Designing a minibinder against an NlpC/P60 domain-containing protein

The starting design is an 86-residue minibinder that lays its first and fourth helices against the target, an NlpC/P60 domain-containing protein.

Target sequence: MIKEEFIRKVNGNPWADRACGFDSMDCWGLVVLYYRHVLGLELHHMAGYESGSDFVTCYEQESSCWRAVPVPIDGCVAVFYRGEKPSHIGVMVSPVKCLHSRGEMGFVRCDSPLALLKVYNRVEYMVHGSI

Starting binder: SRLASKNEVVRRIIDTFIRLVRAYLADTSALEGYFRRLKEAAGSDAPSQARDVVRILRAFLAELKRRGHPELAQLAQDAIDIIEDL

The predicted pose of the binder on its target:
């Protein structure tokens, strides 16, 4: 599936805790779907995660696979922090737009990473070593 | 648990913006004056901070367009829009 097709399929769809389907997903579920269907990569350690820290558990279990990059590049994620804790994640679909699913009663959106800094204190861009 | 002040949010936006521009461009030597002005204005705790930062961002946006960096110009516009909505 190409990126534009994926975005059309998920954009505006509801957030749901621990979901990983096209009809609803949480922040990590959206990343898993994008990697699977656009990048052809199955992310590890996603099964059985818990609300509130689920993406953190799955993300950190693959911590040796993520490399920080100074600029968003194709296939990278944007990780948003509160204090020292990663608290949200999305996929960079352009140099300036982040596709993400955030929060109870929320929907999938394309936002500038800068817009999310109203809530989070910083952002880091990470590339998976398999890409 | 404390809510970030408007001044703190503006500083975060500007710090992230400058980092992205520096990382995106191989040579930012001609832009360092704008970075210094933005950092100085963003460092203020004055009520005029956001207005002063936006003024500098508008000048920088025009410069980015002139230099042929439309995606960075859009990022500057996004920063302006977000700050004006705070």
């Amino acid at each position: 599936m190409i990126k534009e097709e994926f975005i059309r399929k998920v954009n505006g769809n509801p957030w749901a805790d621990r979901a990983c389907g096209f009809d609803s997903m949480d922040c990590w579920g959206l990343v898993v779907l994008y990697y699977r269907h656009v990048l052809g990569l199955e992310l590890h350690h996603m099964a059985g995660y818990e609300s509130g820290s689920d993406f953190v558990t799955c993300y950190e279990q693959e911590s040796s696979c993520w490399r920080a990059v100074p600029v968003p590049i194709d296939g990278c994620v944007a990780v948003f922090y509160r204090g020292e804790k990663p608290s949200h994640i999305g996929v960079m679909v352009s140099p300036v737009k982040c596709l993400h699913s955030r929060g109870e009663m929320g929907f999938v959106r394309c936002d500038s990473p800068l817009a999310l800094l109203k809530v989070y204190n910083r952002v880091e861009y990470m590339v998976h070593g398999s890409i | 648990s404390r809510l970030a002040s408007k001044n703190e949010v503006v500083r975060r936006i500007i710090d992230t913006f400058i980092r992205l521009v520096r990382a995106y461009l191989a040579d930012t030597s001609a832009l360092e004056g704008y970075f210094r002005r933005l950092k100085e204005a963003a460092g203020s705790d004055a009520p005029s901070q956001a207005r002063d930062v936006v003024r500098i961002l508008r000048a920088f946006l025009a410069e980015l367009k002139r230099r042929g960096h439309p995606e960075l110009a859009q990022l500057a516009q996004d920063a302006i829009d977000i700050i004006e909505d705070l």

On binder helix 1, V9, R12 and T16 lie along target L114, L117, K118 and N121, while L20, A23 and Y24 cover target P70, V71, P72, P95 and Y125. On helix 4, E71 meets target P95, L75 meets target V96 and L114, D78 meets target S112, and I82 meets target L114, A115 and K118. The binder's last residue, L86, also rests on target K118.

All structures and binding outcomes here come from computation, not measurement. Each variant is made from the best design so far, called the parent, and compared with it. Residues belong to the binder unless marked as the target's.

1. Problem: How does I13→Q + A23→L + E71→F compare with the starting design? Solution: It scores far below it. The parent's I13 grazes target L114 and L117, A23 sits on target P70 and V71, and E71 meets target P95. The variant cannot be placed reliably, so no new contacts show which substitution does the harm.

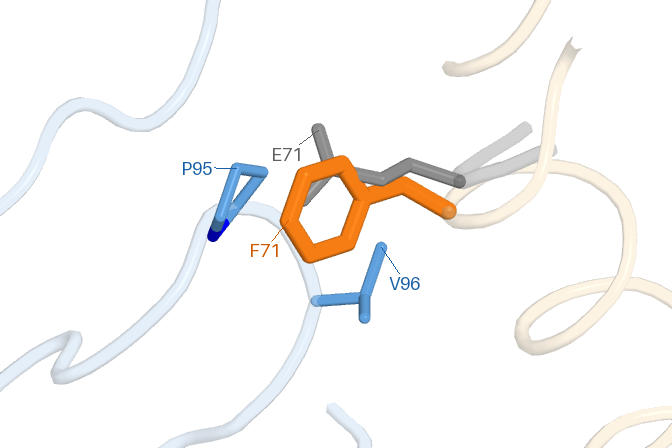
E71→F beside target P95 and V96, with the old side chain gray, the new one orange and target residues blue. Here and below, any dashes link polar atoms that lie close in one sampled model; the discussion ignores those that don't recur across predictions.

2. Problem: What does R19→K + A23→V + E71→D do? Solution: Predicted binding is about unchanged, and the parent stays. In a shifted pose, K19 brushes target V71 instead of V123, V23 trades target P70 for P95, and D71 forms a salt bridge with target K97. R12 loses target N121 while F17 gains target L114, so gains and losses may cancel.

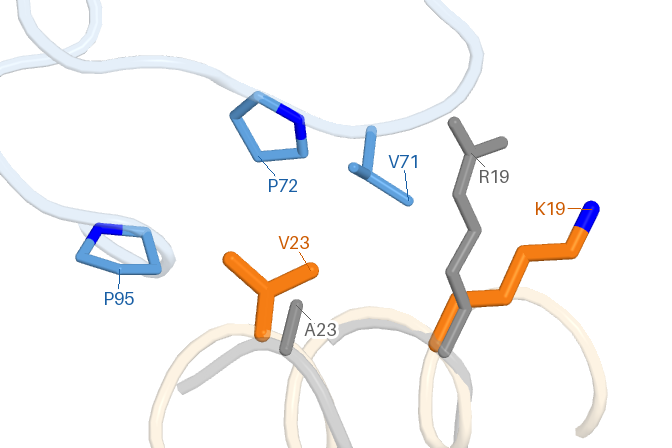
A23→V and R19→K near target V71, P72 and P95, with the parent overlaid on the variant's pose.

3. Problem: How does R12→E + A23→E + A79→E fare? Solution: It is predicted to be very damaging, and no dependable pose emerges. In the parent, R12 lies against target N121, A23 against target P70 and V71, and A79 just reaches target L114. Three added negative charges may suit this largely nonpolar surface poorly, but their effects cannot be separated.

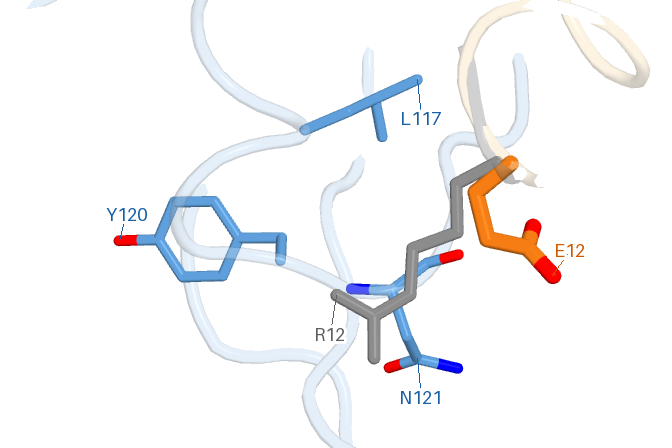
R12→E near target L117, Y120 and N121, overlaid on the parent's pose.

4. Problem: What follows from I82→H alone? Solution: The variant ranks worse. Histidine meets the same target residues, L114, A115 and K118, but E71, D78 and L86 lose their packing, even as helix 1 gains contacts. The flat ring probably fits this patch less well than isoleucine and unsettles helix 4.

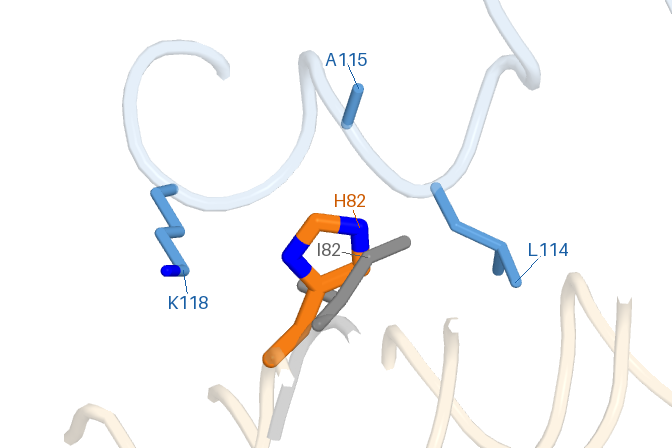
I82→H with target L114, A115 and K118.

5. Problem: Where does A23→I + D78→Q + A79→W rank? Solution: Far worse than the parent. The original residues adjoin target P70 and V71, S112, and L114, respectively, and the variant's placement is too uncertain to read. Replacing two alanines with bulky residues could crowd the interface, though no single substitution can be blamed.

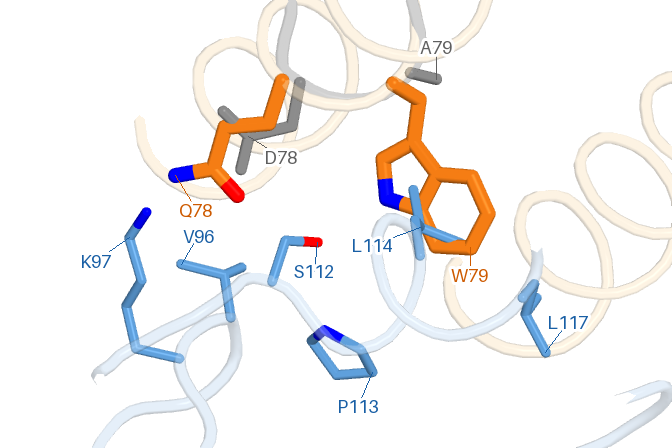
D78→Q and A79→W near target V96, S112 and L114, overlaid on the parent's pose.

6. Problem: What is the effect of R19→N? Solution: It is predicted to be tolerated, without displacing the parent. Arginine only skims target V123, whereas asparagine hydrogen-bonds to the backbone of target P70 and leans on target V71. The binder shifts, gaining contact with target P113 and L114 but losing contacts made by R12, A23 and Y24, which may offset the new bond.

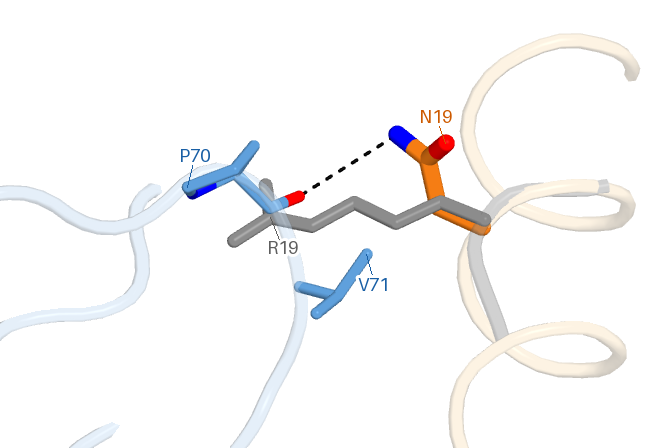
R19→N by target P70 and V71, with the parent overlaid on the variant's pose.

7. Problem: How does S5→R + V9→I + L75→I fare? Solution: Predicted binding is far stronger, and this variant becomes the parent. S5 has no lasting contact, but the longer R5 hydrogen-bonds to the backbone of target K118. I9 still packs against that lysine, and I75 keeps target V96 while releasing target L114. R12 now hydrogen-bonds to the backbone of target L117 and Y120. Better anchoring of helix 1 is a plausible cause, but the credit belongs to the three substitutions as a set.

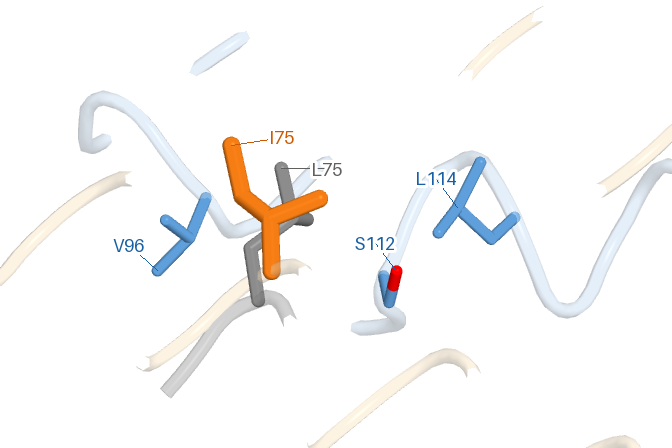
L75→I with target V96, S112 and L114.

8. Problem: What happens with R5→K + I9→L + L20→V? Solution: By the model, the variant is much less likely to bind. The parent's R5 and I9 engage target K118, and L20 lightly touches target P70, V71, P72 and Y125. Each substitution keeps its chemical class, so reach or shape may matter, but there is no trustworthy pose to confirm this.

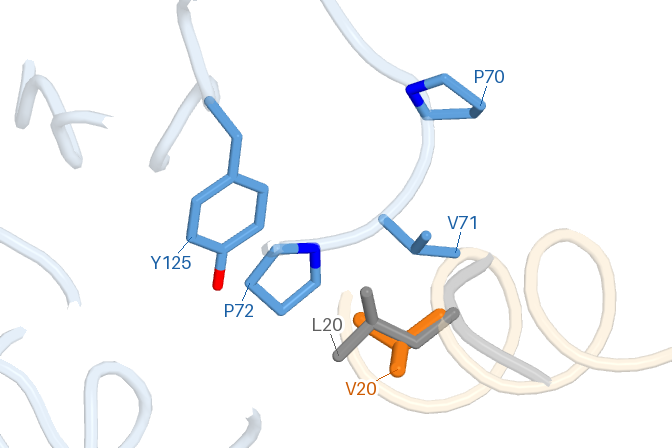
L20→V near target P70, V71, P72 and Y125, overlaid on the parent's pose.

9. Problem: How does A23→G compare with the parent? Solution: It scores about level and is not kept. Removing the methyl group turns packing against target P70 into a faint touch on target P70 and V71. Q74, D78 and I82 also lose some packing, yet the methyl appears dispensable.

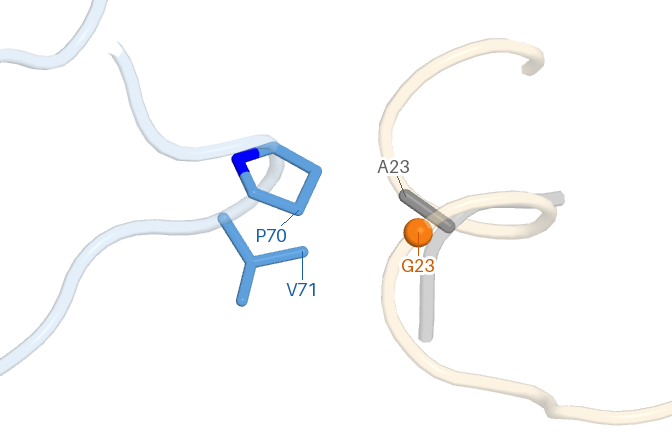
A23→G with target P70 and V71.

10. Problem: What does I13→W + A23→M + L86→E do? Solution: It scores far below the parent, whose residues here rest on target L117, P70 and K118, respectively. The model finds no convincing arrangement for the variant. Crowding is possible: every variant with a residue larger than valine at position 23 has fared badly, although always alongside other substitutions.

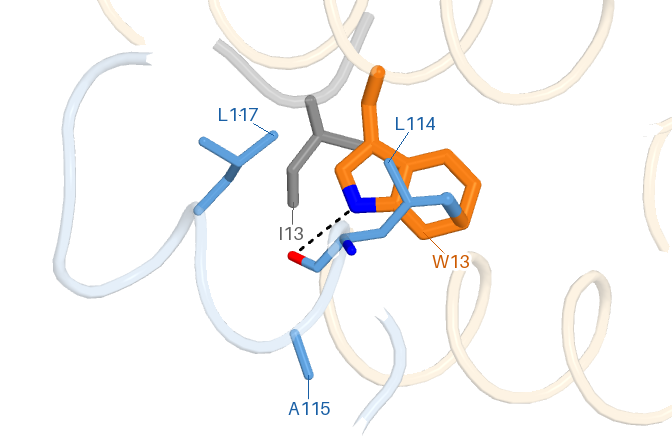
I13→W with target L114, A115 and L117.

11. Problem: What follows from I13→L + R19→A + I82→E? Solution: Predicted binding is far weaker. L13 keeps target L117 and adds target L114. E82 retains the old packing, and both it and D85 form salt bridges with target K118. A19, however, loses the bonds that R19 makes in this parent, a hydrogen bond to the backbone of target V123 and a salt bridge with target E124. That loss may contribute, but it is not isolated here.

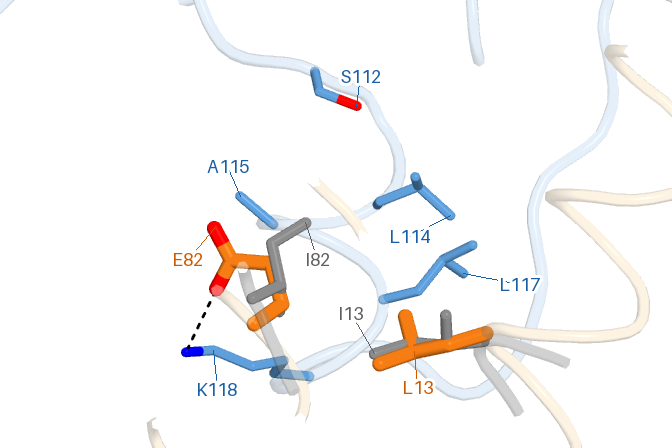
I82→E and I13→L with target L114, A115, L117 and K118.

12. Problem: Where does I13→V + Y24→R + Q74→R rank? Solution: It ranks worse. V13 still meets target L117 and R24 still meets target V71, but R74 gives up glutamine's contact with target V96. D78 and I82 lose packing too, suggesting that the combination loosens helix 4.

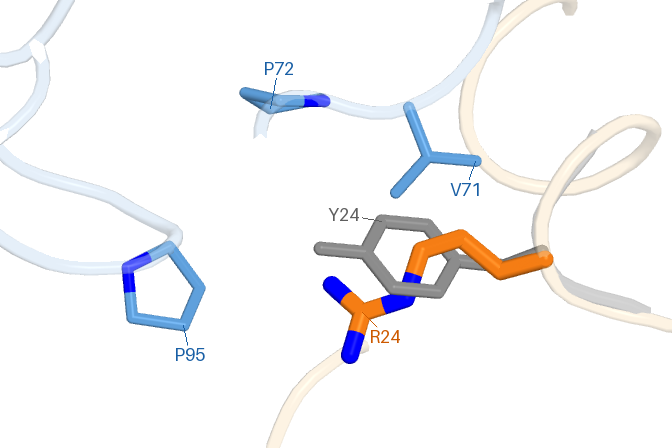
Y24→R with target V71, P72 and P95.

13. Problem: What is the effect of D78→P? Solution: It is predicted to be damaging. Contact with target S112 fades, Y24 and E71 lose their packing, and R12 loses its hydrogen bond to target Y120. Proline lacks the backbone hydrogen that a helix uses for bonding, so distortion of helix 4 could explain these distant losses.

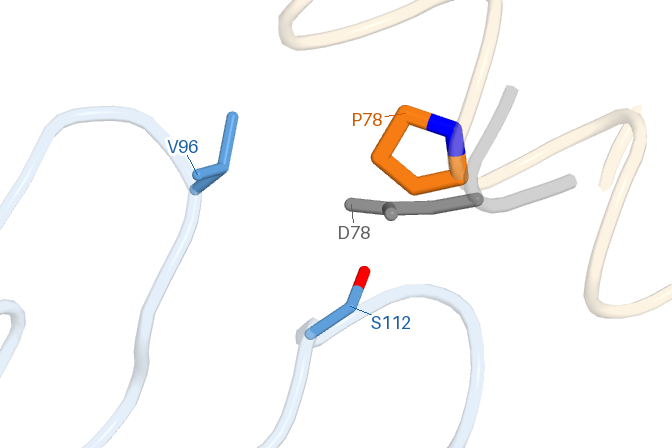
D78→P with target V96 and S112.

14. Problem: How does I82→W fare? Solution: The model makes it much less likely to bind. Tryptophan keeps target L114 and K118 and exchanges target A115 for L117, but the binder moves. Despite new contacts at L20, A23 and Y24, I9 leaves target K118 and R12 leaves target L117. As with histidine, a ring seems to fit poorly here, and the larger ring costs more.

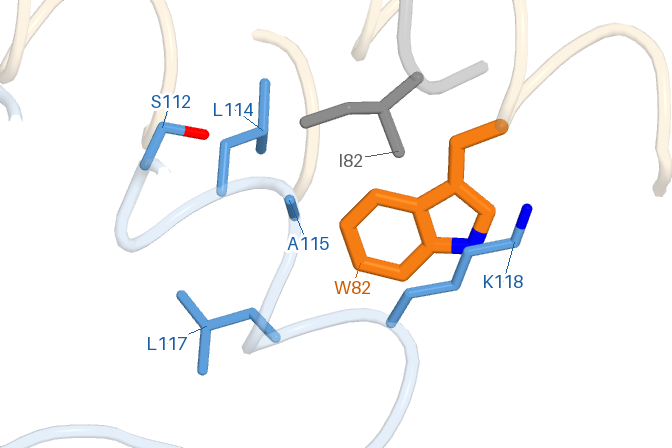
I82→W with target L114, A115, L117 and K118.

15. Problem: What happens with R5→H? Solution: The variant ranks about the same, and the parent stays. Histidine only grazes target K118, losing arginine's backbone hydrogen bond. That bond alone is therefore unlikely to explain the gain in variant 7.

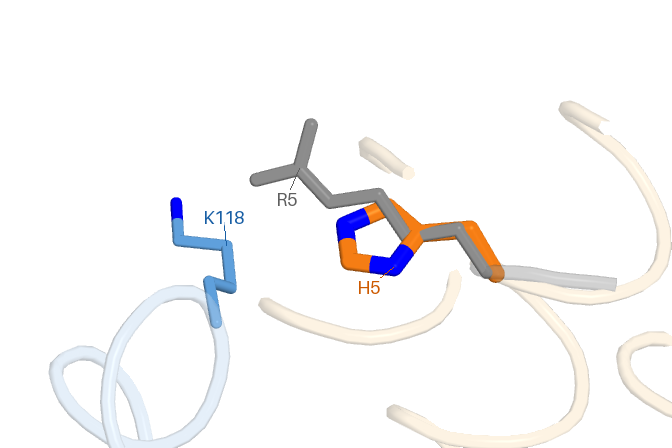
R5→H with target K118.

16. Problem: What does E71→I do? Solution: It scores above the parent and is carried forward. Both side chains lie against target P95, and I82 loses its packing with target K118, so no added contact explains the gain. A nonpolar side chain probably suits the proline's hydrocarbon ring better than charged glutamate does.

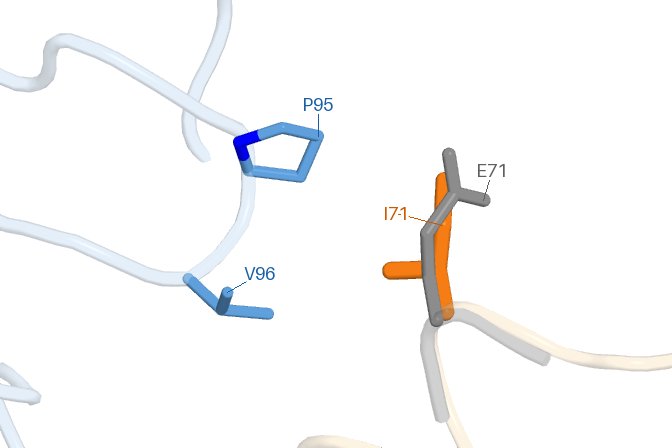
E71→I with target P95 and V96.

17. Problem: How does F35→L + I82→E + E84→L compare with the parent? Solution: Predicted binding is much the same, and the variant is not kept. Positions 35 and 84 make no lasting target contact before or after. E82 keeps target L114 and A115 and, along with D85, forms a salt bridge to target K118. Pairing may offset the cost of placing a charge here, which suggests that I82→E alone does not account for variant 11.

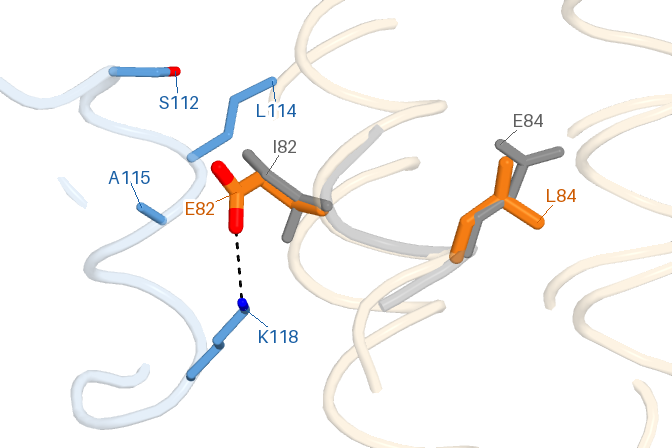
I82→E and E84→L with target S112, L114, A115 and K118.

18. Problem: What follows from R12→M? Solution: It is predicted to be tolerated, with no gain, so R12 remains. Methionine loses the backbone hydrogen bonds to target L117 and Y120 but still packs against target L117 and N121. The packing of a long side chain may be sufficient here.

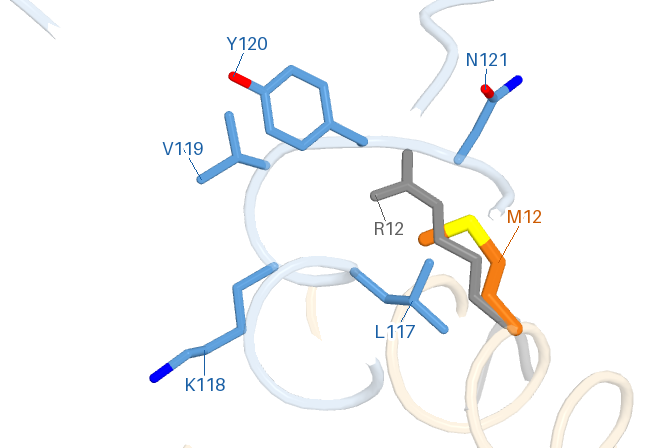
R12→M with target L117, Y120 and N121.

The best design overall is variant 16, which carries S5→R + V9→I + E71→I + L75→I. It ranks far better than the start, and its interface is predicted with confidence.

Final binder: SRLARKNEIVRRIIDTFIRLVRAYLADTSALEGYFRRLKEAAGSDAPSQARDVVRILRAFLAELKRRGHPILAQIAQDAIDIIEDL

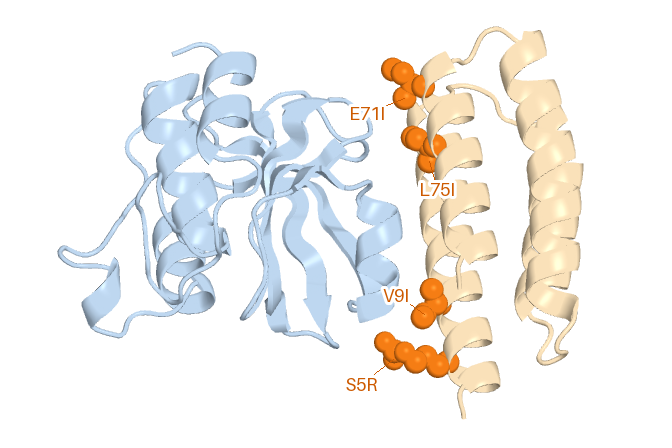
The final complex, with the target pale blue, the binder pale orange and side chains that differ from the start as orange spheres.

The predictions favor a binder that covers this target's nonpolar patches with two closely fitting helices. On helix 1, I9, I13 and T16 cover target L114, L117 and K118, helped by a long side chain, arginine or methionine, at position 12. L20 and Y24 meet target V71, and a small residue at position 23 sits beside target P70. Position 5 accepts arginine or histidine, and R19 may be worth keeping for its polar contacts.

On helix 4, the predictions favor isoleucine over glutamate at position 71, against target P95, the only gain traced to a single substitution. Q74 and I75 cover target V96, although I75, like I9, is supported only as part of a set. D78 meets target S112, and L86, just past the helix, meets target K118. Position 82 suits isoleucine against target L114 and A115, with glutamate tolerated in one combination.

The clearest things to avoid are rings at position 82 and proline at position 78. Combinations that add bulk or charge at positions 13, 23 and 79 also rank poorly, though individual blame is uncertain. An extra hydrogen bond or salt bridge does not by itself ensure stronger predicted binding.